# A nanobody at the surface of an amidase

The target was N-acetylmuramoyl-L-alanine amidase, an enzyme of a class that cleaves peptide stems from the glycan strands of peptidoglycan. Its binding site consisted mostly of loops, with a few helical residues, and offered aromatic rings, acidic side chains and exposed backbone.

Target sequence: MPSRRNLLKTIGAAGTAGLGAVAFSGTAAAKPTVHWQPADSSNYTAADRGAGLIDWVIIHTVQGSASSAANWFQDPDADVSAHYIVAEDGYKYQSVSDINIAWHAGDWDYNKYSVGIEHGGYVSGTYEEAQYEASAKLASWLCDQYGVPKQHPTSVPSDAANPANGGIIGHSQVPSSSHTDPGSNWDWDHYIDLVNSY

Starting nanobody sequence: EVKLVESGGGLVQPGGSLRLSCAASGFPVGFNDMGWYRQTPGKQRDLVADITYDGNIKYGDSVKGRFTISRDNTKNTVYLQMNSLKPEDTAVYYCARITTGGGPEKVYWGQGTQVTVSS

Predicted structure:
């Protein structure tokens, strides 16, 4: 019941008796629906990450279908994974729990401090509006959940651990990356506007 | 099991051409970074060409403009077209799968195919 929830939100007040309810941002949106299809455990590093350890959301492109990527991450020979995969129609898979380190960025420090989102399709193609909307809703939730700034910085530090420079970046922006995704067909202004709208 | 089998090597005269093939099994080439390397006796393996799964291509300086890497994901095969061959291109050529997720780095090698450029 709402009254029990309000009573449990009591905030600790220094120097006074009779503490009031803790004021949280209790209106955070629910996590968008995902289909859990777990990656093989040999394709990620088990960890216990919280809000202070996730500074980046990294945007990837599958170069194939979303379901093909979800299945590939289950193969113990893959040696790669991402946390989420968003299909062209907006259907979402989750392959790795947010607390674990997926192997997606090609850079260990960026893996440690990020959540990776794959997108079905090809860098040479167009990204669908349903895909942008589903991905942005998920990214907005991740940013709220883990304290990631809802911005697309054009420069990134070599040290991924500095949260003052966090945000949403493309795989091509990761230091030492030889990959080009999400490529020039990804509309960053549109995506960031969507992320900020949810 | 990951396997890479190279073919297409042989003896060719200077100025000639060869096409190498790398048949892959146990993984889809379209989801992986792939490459060609070469080695002469007593030297390290040198990058010849690589292609990322999203299509970014890099060539070694000595082969740029003469060699072309490509792949056919439906045949799960990577190719190296070698034109204007020179005696210094003589080497064993290896196909490679490079895991680049940023976990433990691994390179999977084929057994190699000999290319000899000689008059």
């Amino acid at each position: 019941m709402p009254s029990r929830r309000n009573l449990l939100k009591t905030i600790g007040a220094a120097g006074t008796a009779g503490l009031g309810a803790v004021a949280f941002s209790g209106t955070a949106a629910a996590k968008p629906t995902v289909h859990w299809q777990p990656a093989d455990s040999s394709n990620y590093t088990a960890a216990d990450r919280g809000a202070g350890l996730i500074d980046w959301v990294i945007i990837h492109t599958v170069q194939g279908s979303a379901s093909s990527a979800a299945n590939w991450f289950q193969d113990p020979d893959a040696d790669v994974s991402a946390h989420y995969i968003v299909a062209e129609d907006g259907y979402k898979y989750q392959s790795v729990s947010d607390i674990n380190i997926a192997w997606h960025a090609g850079d260990w420090d960026y893996n440690k401090y990020s959540v990776g989102i794959e997108h079905g399709g090809y860098v040479s193609g167009t990204y669908e509006e349903a895909q942008y909307e589903a991905s942005a809703k998920l990214a907005s939730w991740l940013c709220d959940q883990y304290g990631v700034p809802k911005q697309h910085p054009t420069s990134v530090p070599s040290d991924a651990a500095n949260p003052a420079n966090g945000g949403i970046i493309g795989h091509s922006q990761v230091p030492s990356s030889s990959h080009t995704d999400p490529g020039s067909n990804w509309d960053w202004d549109h995506y960031i506007d969507l992320v900020n709208s949810y | 099991e990951v396997k890479l089998v190279e073919s297409g090597g042989g003896l060719v005269q200077p100025g000639g051409s060869l096409r190498l093939s790398c048949a892959a099994s146990g993984f889809p080439v379209g989801f992986n970074d792939m490459g060609w390397y070469r080695q002469t006796p007593g030297k390290q393996r040198d990058l010849v060409a690589d292609i990322t799964y999203d299509g970014n291509i890099k060539y070694g300086d000595s082969v740029k403009g003469r060699f072309t890497i490509s792949r056919d994901n439906t045949k799960n095969t990577v190719y190296l077209q070698m034109n204007s061959l020179k005696p210094e291109d003589t080497a064993v050529y290896y196909c490679a799968r490079i895991t680049t997720g940023g976990g433990p780095e691994k390179v999977y090698w084929g057994q190699g195919t000999q290319v000899t450029v000689s008059s």

Residues were numbered sequentially along each chain, without an antibody numbering scheme. Of the binder's three recognition loops, CDR1 initially lay against target Trp72, CDR2 against the segment around target His179, and CDR3 across target Asp79 and Trp103.

All structures and binding effects described here were computed, and none was measured in a laboratory. Each mutant was made from the best design so far, called the template, and judged against it.

## CDR2 and the tip of CDR3

The first mutant carried p.Asn56Gly in CDR2, where the asparagine had hydrogen-bonded to the backbone of target Ser178 and rested on target Thr180. The binding prediction was essentially no change, and the template was kept. Glycine made no persistent contact, which suggested that the asparagine's interactions were worth little overall, perhaps because water could satisfy the same groups.

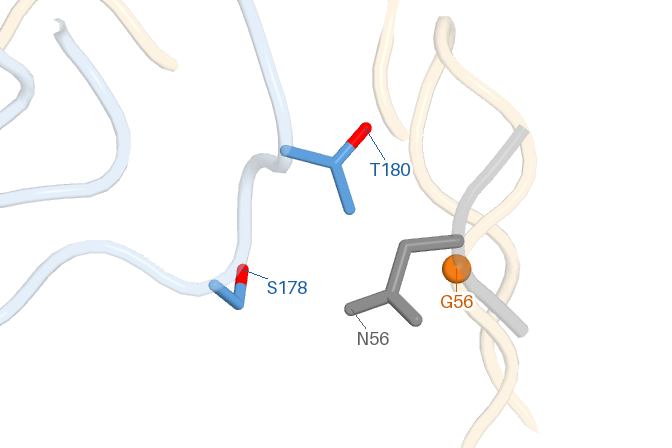
The p.Asn56Gly site with target Ser178 and Thr180, with old side chains in gray, new ones in orange and target residues in blue in all close-ups. The close-ups each come from a single predicted structure, whose polar contacts are dashed; the description keeps to bonds found in a majority of the models.

In CDR3, p.Gly103Met replaced a glycine that only grazed target Trp103 and Asn111. The predicted call was that it did little to binding, and it was not adopted. Methionine lay against target Trp103 and Trp108, while binder Pro104 lost its contact with the former. One nonpolar contact may simply have been traded for another.

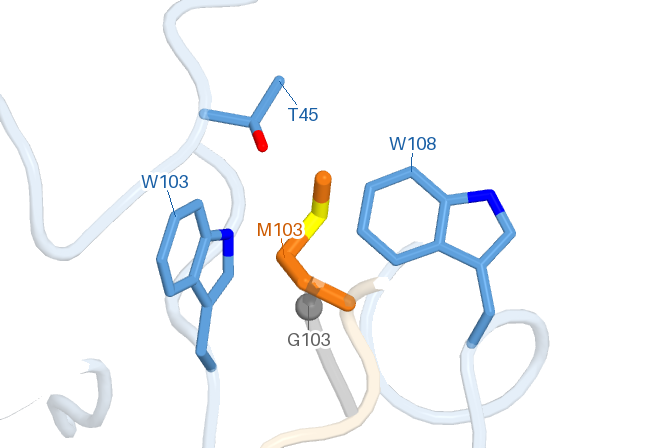
The p.Gly103Met substitution beside target Thr45, Trp103 and Trp108.

Back in CDR2, p.Tyr53Asn removed a ring that had leaned on target Gln63 and His179. According to the prediction, it probably improved binding greatly, and this mutant became the template. Asparagine formed a hydrogen bond to target His179. A short amide plausibly suited these polar surroundings better than a bulky ring that made no such bond.

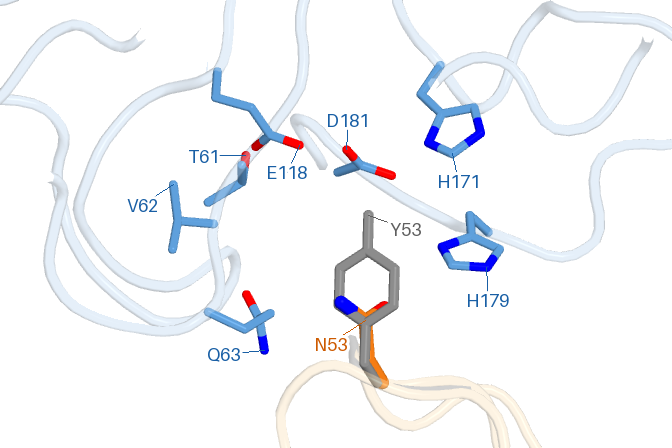
The p.Tyr53Asn substitution among target Gln63, His171, His179 and Asp181.

The substitution p.Gly101Lys altered a CDR3 glycine whose backbone had hydrogen-bonded to target Asn111 and to the main chain of target His104, Ala105 and Gly106. Following this change, the target was predicted to be bound less well, and the template stood. Lysine settled against target Asp79 and Trp103, but the glycine's bonds disappeared, as did the contacts of binder Gly102 with target Asn111 and binder Pro104 with target Trp103. In this version of the loop, the new packing apparently did not repay those losses.

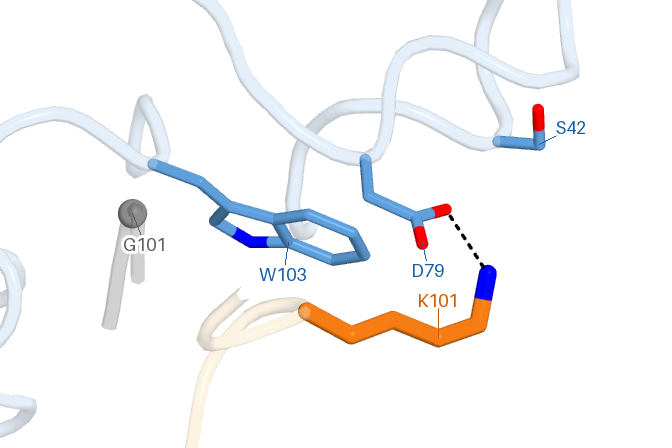
The p.Gly101Lys substitution near target Asp79 and Trp103, with the old binder superimposed on the new pose.

Next door, p.Gly102Gln replaced a glycine whose backbone had bonded to target Asn111. The computed call for binding was a gain, and the substitution was carried forward. Glutamine met target Trp103, which binder Pro104 released, and binder Asp33 gained packing against target His179. Binder Gly101 lost its bonds to target His104 and Ala105. An amide can lie favorably on an indole ring, although the benefit could also have come from the wider rearrangement.

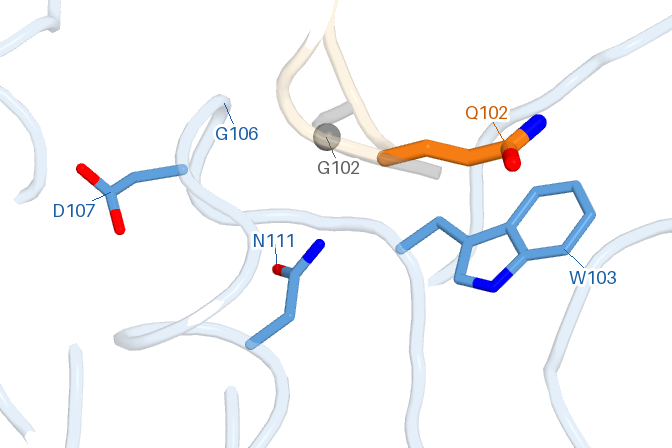
The p.Gly102Gln substitution with target Trp103, Gly106, Asp107 and Asn111.

## CDR1 and CDR3, from target Trp72 to Gly106

One mutant combined p.Phe31Ile, p.Asp33Tyr and p.Gly101Trp. The phenylalanine had nestled among target Val62, Ser68, Ala69 and Trp72, the aspartate had hydrogen-bonded to target His179, and the glycine backbone had bonded to target Gly106 and Asn111. The predicted call was sharply reduced binding, and the template was retained. No reliable binding geometry emerged. Disturbing a nonpolar patch and polar bonds together may have been too much, but no single substitution could be blamed.

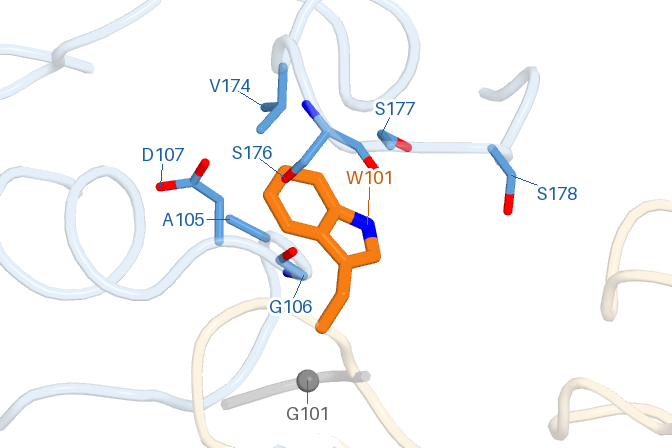
The p.Gly101Trp substitution, superimposed on the template's pose, near target Ala105, Gly106, Asp107 and Ser178.

Another joined p.Gly26Gln, p.Gly101Met and p.Gln102Trp. Binder Gly26 had brushed target Trp72 and Asp77, binder Gly101 had held the backbone bonds just described, and binder Gln102 had rested on target Trp103. As modelled, the combination probably impaired binding severely, and it was set aside. Methionine kept the backbone bonds and reached target Val80, His104, His171 and His179, tryptophan stayed on target Trp103, and the new glutamine hardly engaged. Packing was lost between binder Val2 and target Asp77 and between binder Asp33 and target His179, but the contacts did not explain so large a decline.

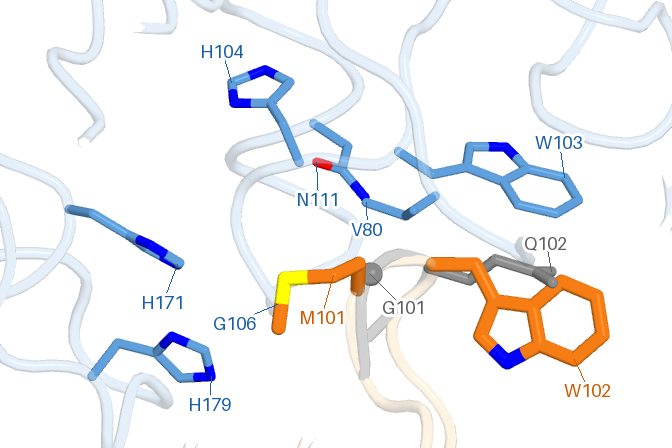
The p.Gly101Met and p.Gln102Trp substitutions among target Val80, Trp103, His104, Gly106 and His179.

In CDR1, p.Asn32Gln lengthened a side chain that had only skimmed target Trp72. After this substitution, the target was expected to be bound more weakly than by the template, so asparagine stayed. Glutamine made only glancing contact with target Trp72 and Ala78, leaving no evident cause at the interface.

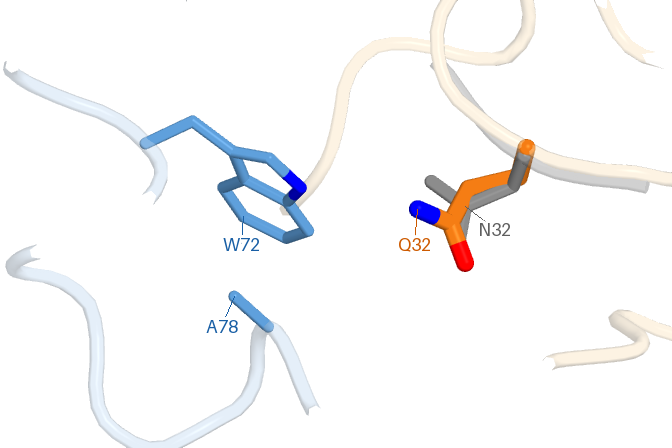
The p.Asn32Gln substitution beside target Trp72 and Ala78.

The neighboring p.Phe31Gly removed the ring seated among target Val62, Ser68, Ala69 and Trp72. The binding prediction was a large loss, and the template was unchanged. The mutant could not be placed on the target with confidence. Because this substitution came alone, it pointed to the ring as a likely hydrophobic anchor, though glycine may also have loosened CDR1.

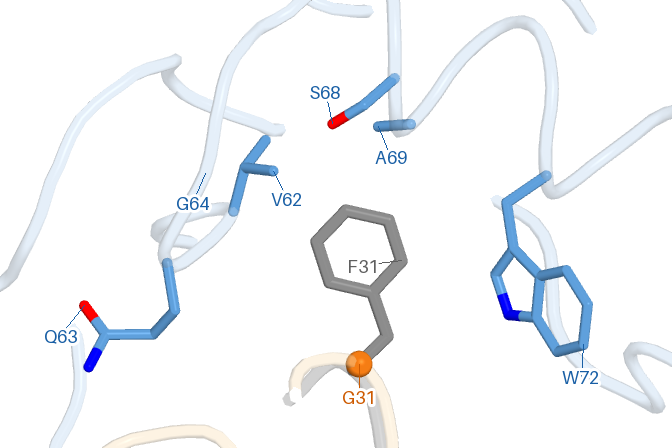
The p.Phe31Gly site with target Val62, Ser68, Ala69 and Trp72.

## CDR3 along target Asp79 and Trp103

The next mutant brought together p.Thr100Phe, p.Gly101Lys and p.Pro104Val. The threonine had lightly touched target Gly106 and Asp107, the glycine had bonded to target Gly106 and Asn111, and the proline by now had no lasting contact. The predicted call was enhanced binding, and all three entered the template. Phenylalanine covered target Gly106, lysine again exchanged the backbone bonds for contact with target Asp79 and Trp103, and valine remained unengaged. Binder Tyr108 also gained packing against target Asp79. Since lysine alone had been unfavorable earlier, its value probably depended on its neighbors, now including binder Gln102, or else the accompanying substitutions outweighed its cost.

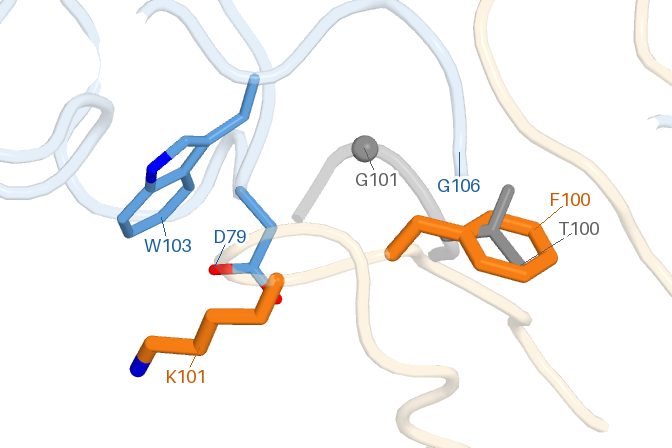
The p.Gly101Lys and p.Thr100Phe substitutions with target Asp79, Trp103 and Gly106, with the old binder superimposed on the new pose.

The substitutions p.Asp54Asn, p.Arg97Tyr and p.Lys101Phe were then tried together. The aspartate had hydrogen-bonded to target Thr180 and the backbone of target Asp181, despite the latter's like charge. The arginine had bonded to the backbone of target Asp77 and Ala78, and the lysine had lain against target Asp79 and Trp103. By computation, the set probably weakened binding greatly, and it was not kept. No dependable complex was obtained. Any relief of charge repulsion may have been outweighed by lost hydrogen bonds or poorly fitting rings.

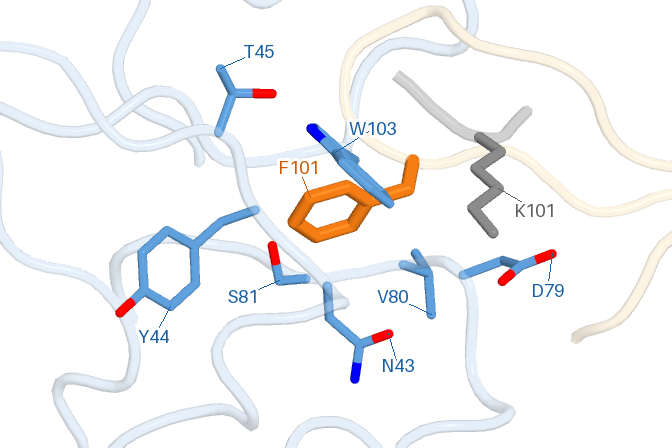
The p.Lys101Phe substitution, superimposed on the template's pose, near target Tyr44, Asp79 and Trp103.

With p.Gln102Arg, a charged side chain replaced the amide resting on target Trp103. Following the change, the target was predicted to be bound about as well as before, and glutamine stayed. Arginine spanned target Trp103 and Trp108. Cations often pair well with aromatic rings, but here the cost of shedding water may have cancelled the benefit.

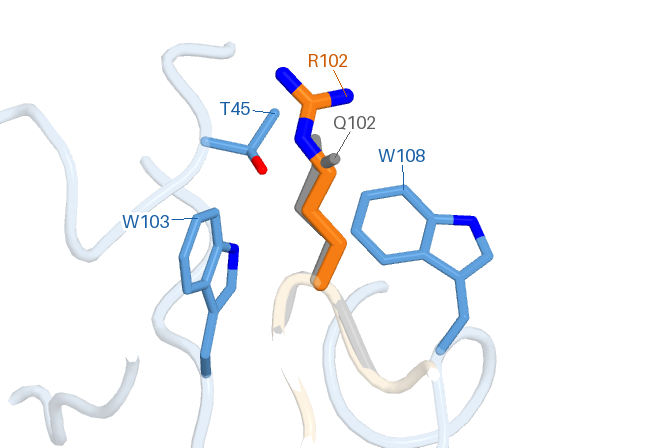
The p.Gln102Arg substitution beside target Thr45, Trp103 and Trp108.

Arginine was also introduced by p.Thr99Arg, where threonine had fitted against target Asp79 and hydrogen-bonded to it. The computed call for binding was a heavy loss, and the template stood. The mutant's position on the target was uncertain. Although its charge complemented the aspartate, arginine was probably too long for a space that suited threonine.

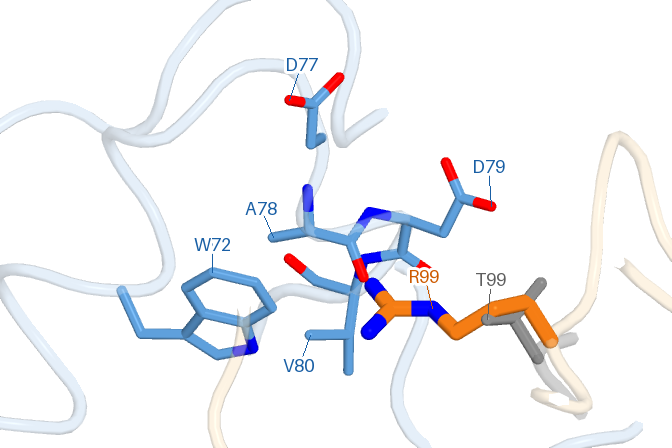
The p.Thr99Arg substitution, superimposed on the template's pose, near target Trp72, Ala78 and Asp79.

The reversion p.Gln102Gly took away the side chain lying on target Trp103. The prediction was little effect on binding, and the template kept glutamine. Glycine scarcely reached target Trp103 and Trp108, and binder Asp33 lost its packing against target His179, but binder Lys101 gained a salt bridge to target Asp79. That compensation, unavailable before lysine was installed, might explain why glutamine had outperformed glycine only in the earlier loop.

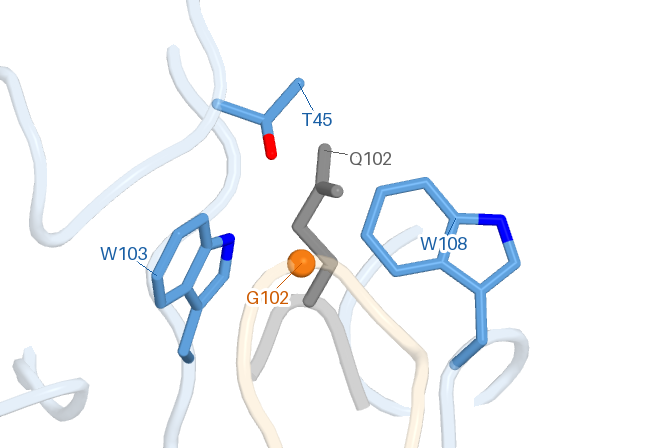
The p.Gln102Gly site with target Thr45, Trp103 and Trp108.

## CDR2 and the flanks of CDR3

A further mutant carried p.Asn53Tyr, p.Arg97Ala and p.Tyr108Trp. The outgoing residues had hydrogen-bonded, respectively, to target His179, the backbone of target Asp77 and Ala78, and target Asp79. In the model, these changes probably damaged binding badly, and none was retained. No trustworthy arrangement of the two proteins was found. Restoring tyrosine at binder position 53 likely contributed, given the earlier comparison, but the shares of the three substitutions could not be separated.

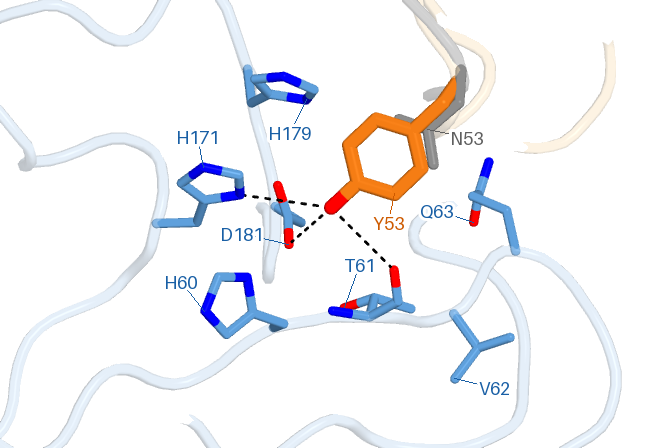
The p.Asn53Tyr substitution among target Gln63, His171, His179 and Asp181.

The same p.Asn53Tyr was also combined with p.Phe100Arg and p.Lys101Gly. The asparagine had bonded to target His179, the phenylalanine had covered target Gly106, and the lysine had touched target Asp79 and Trp103. Afterward, the target was expected to be bound less well than by the template, which remained in place. Tyrosine returned to target Gln63 and His179 without the hydrogen bond, and arginine made only marginal contact. Glycine recovered its bonds to target Gly106 and Asn111. Target Asp79 lost packing from binder Tyr108 but gained a hydrogen bond from binder Gln102 and a salt bridge from binder Lys106. These polar gains may have partly cushioned the losses.

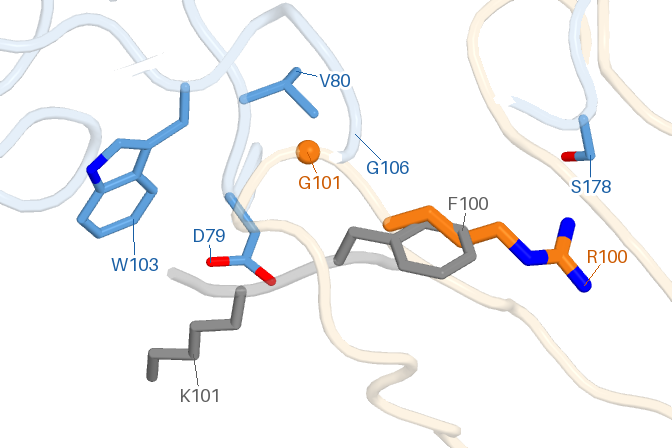
The p.Lys101Gly and p.Phe100Arg substitutions with target Asp79, Trp103, Gly106 and Ser178, with the old binder superimposed on the new pose.

The substitutions p.Thr52Phe, p.Arg97Phe and p.Phe100Met replaced a threonine lying against target Ser178 and His179, the arginine bonded to target Asp77 and Ala78, and the ring over target Gly106. The binding prediction was a steep loss, and the mutant was discarded. Its placement was too uncertain to assign contacts. Phenylalanine could not reproduce arginine's hydrogen bonds and may have crowded binder position 52, although neither effect was isolated.

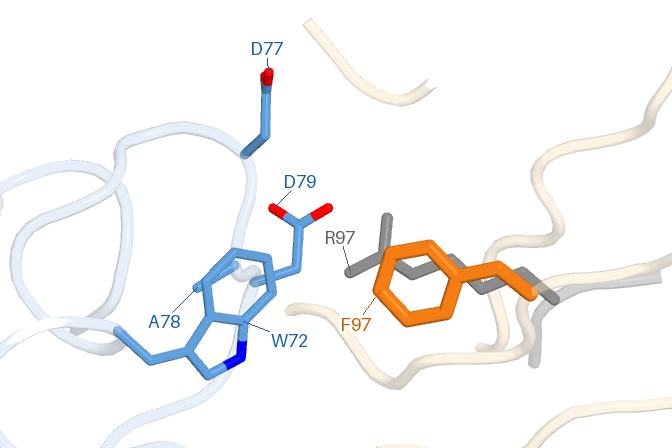
The p.Arg97Phe substitution beside target Trp72, Asp77, Ala78 and Asp79.

## The interface as a whole

The best design carried p.Tyr53Asn, p.Thr100Phe, p.Gly101Lys, p.Gly102Gln and p.Pro104Val. It was predicted to bind far better than the starting nanobody, and its interface was modelled with confidence.

Final nanobody sequence: EVKLVESGGGLVQPGGSLRLSCAASGFPVGFNDMGWYRQTPGKQRDLVADITNDGNIKYGDSVKGRFTISRDNTKNTVYLQMNSLKPEDTAVYYCARITFKQGVEKVYWGQGTQVTVSS

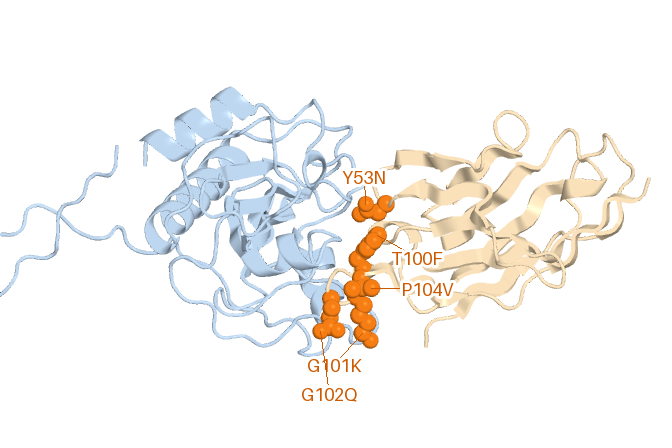
The final complex, with the target in pale blue, the binder in pale orange and side chains that differ from the start as orange spheres.

The predictions favored an aromatic anchor, binder Phe31, against target Val62 and Trp72, and a compact hydrogen-bonding residue, binder Asn53, at target His179. They also favored the small, polar binder Thr99 beside target Asp79. Single substitutions supported each of these preferences. The hydrogen bonds of binder Asp33, Asp54, Arg97 and Tyr108 appeared worth preserving too, although those residues were changed only in combinations.

At the tip of CDR3, the predictions favored binder Phe100, Lys101 and Val104 as a set, with the ring over target Gly106 and the long cationic chain against target Asp79 and Trp103. Binder positions 56 and 103, and position 102 in the final loop, tolerated the alternatives tried. The changes to avoid in the binder were stripping the ring from position 31, lengthening Asn32, restoring tyrosine at 53, placing arginine at 99, and giving up the backbone bonds of Gly101 without accompanying changes in the loop.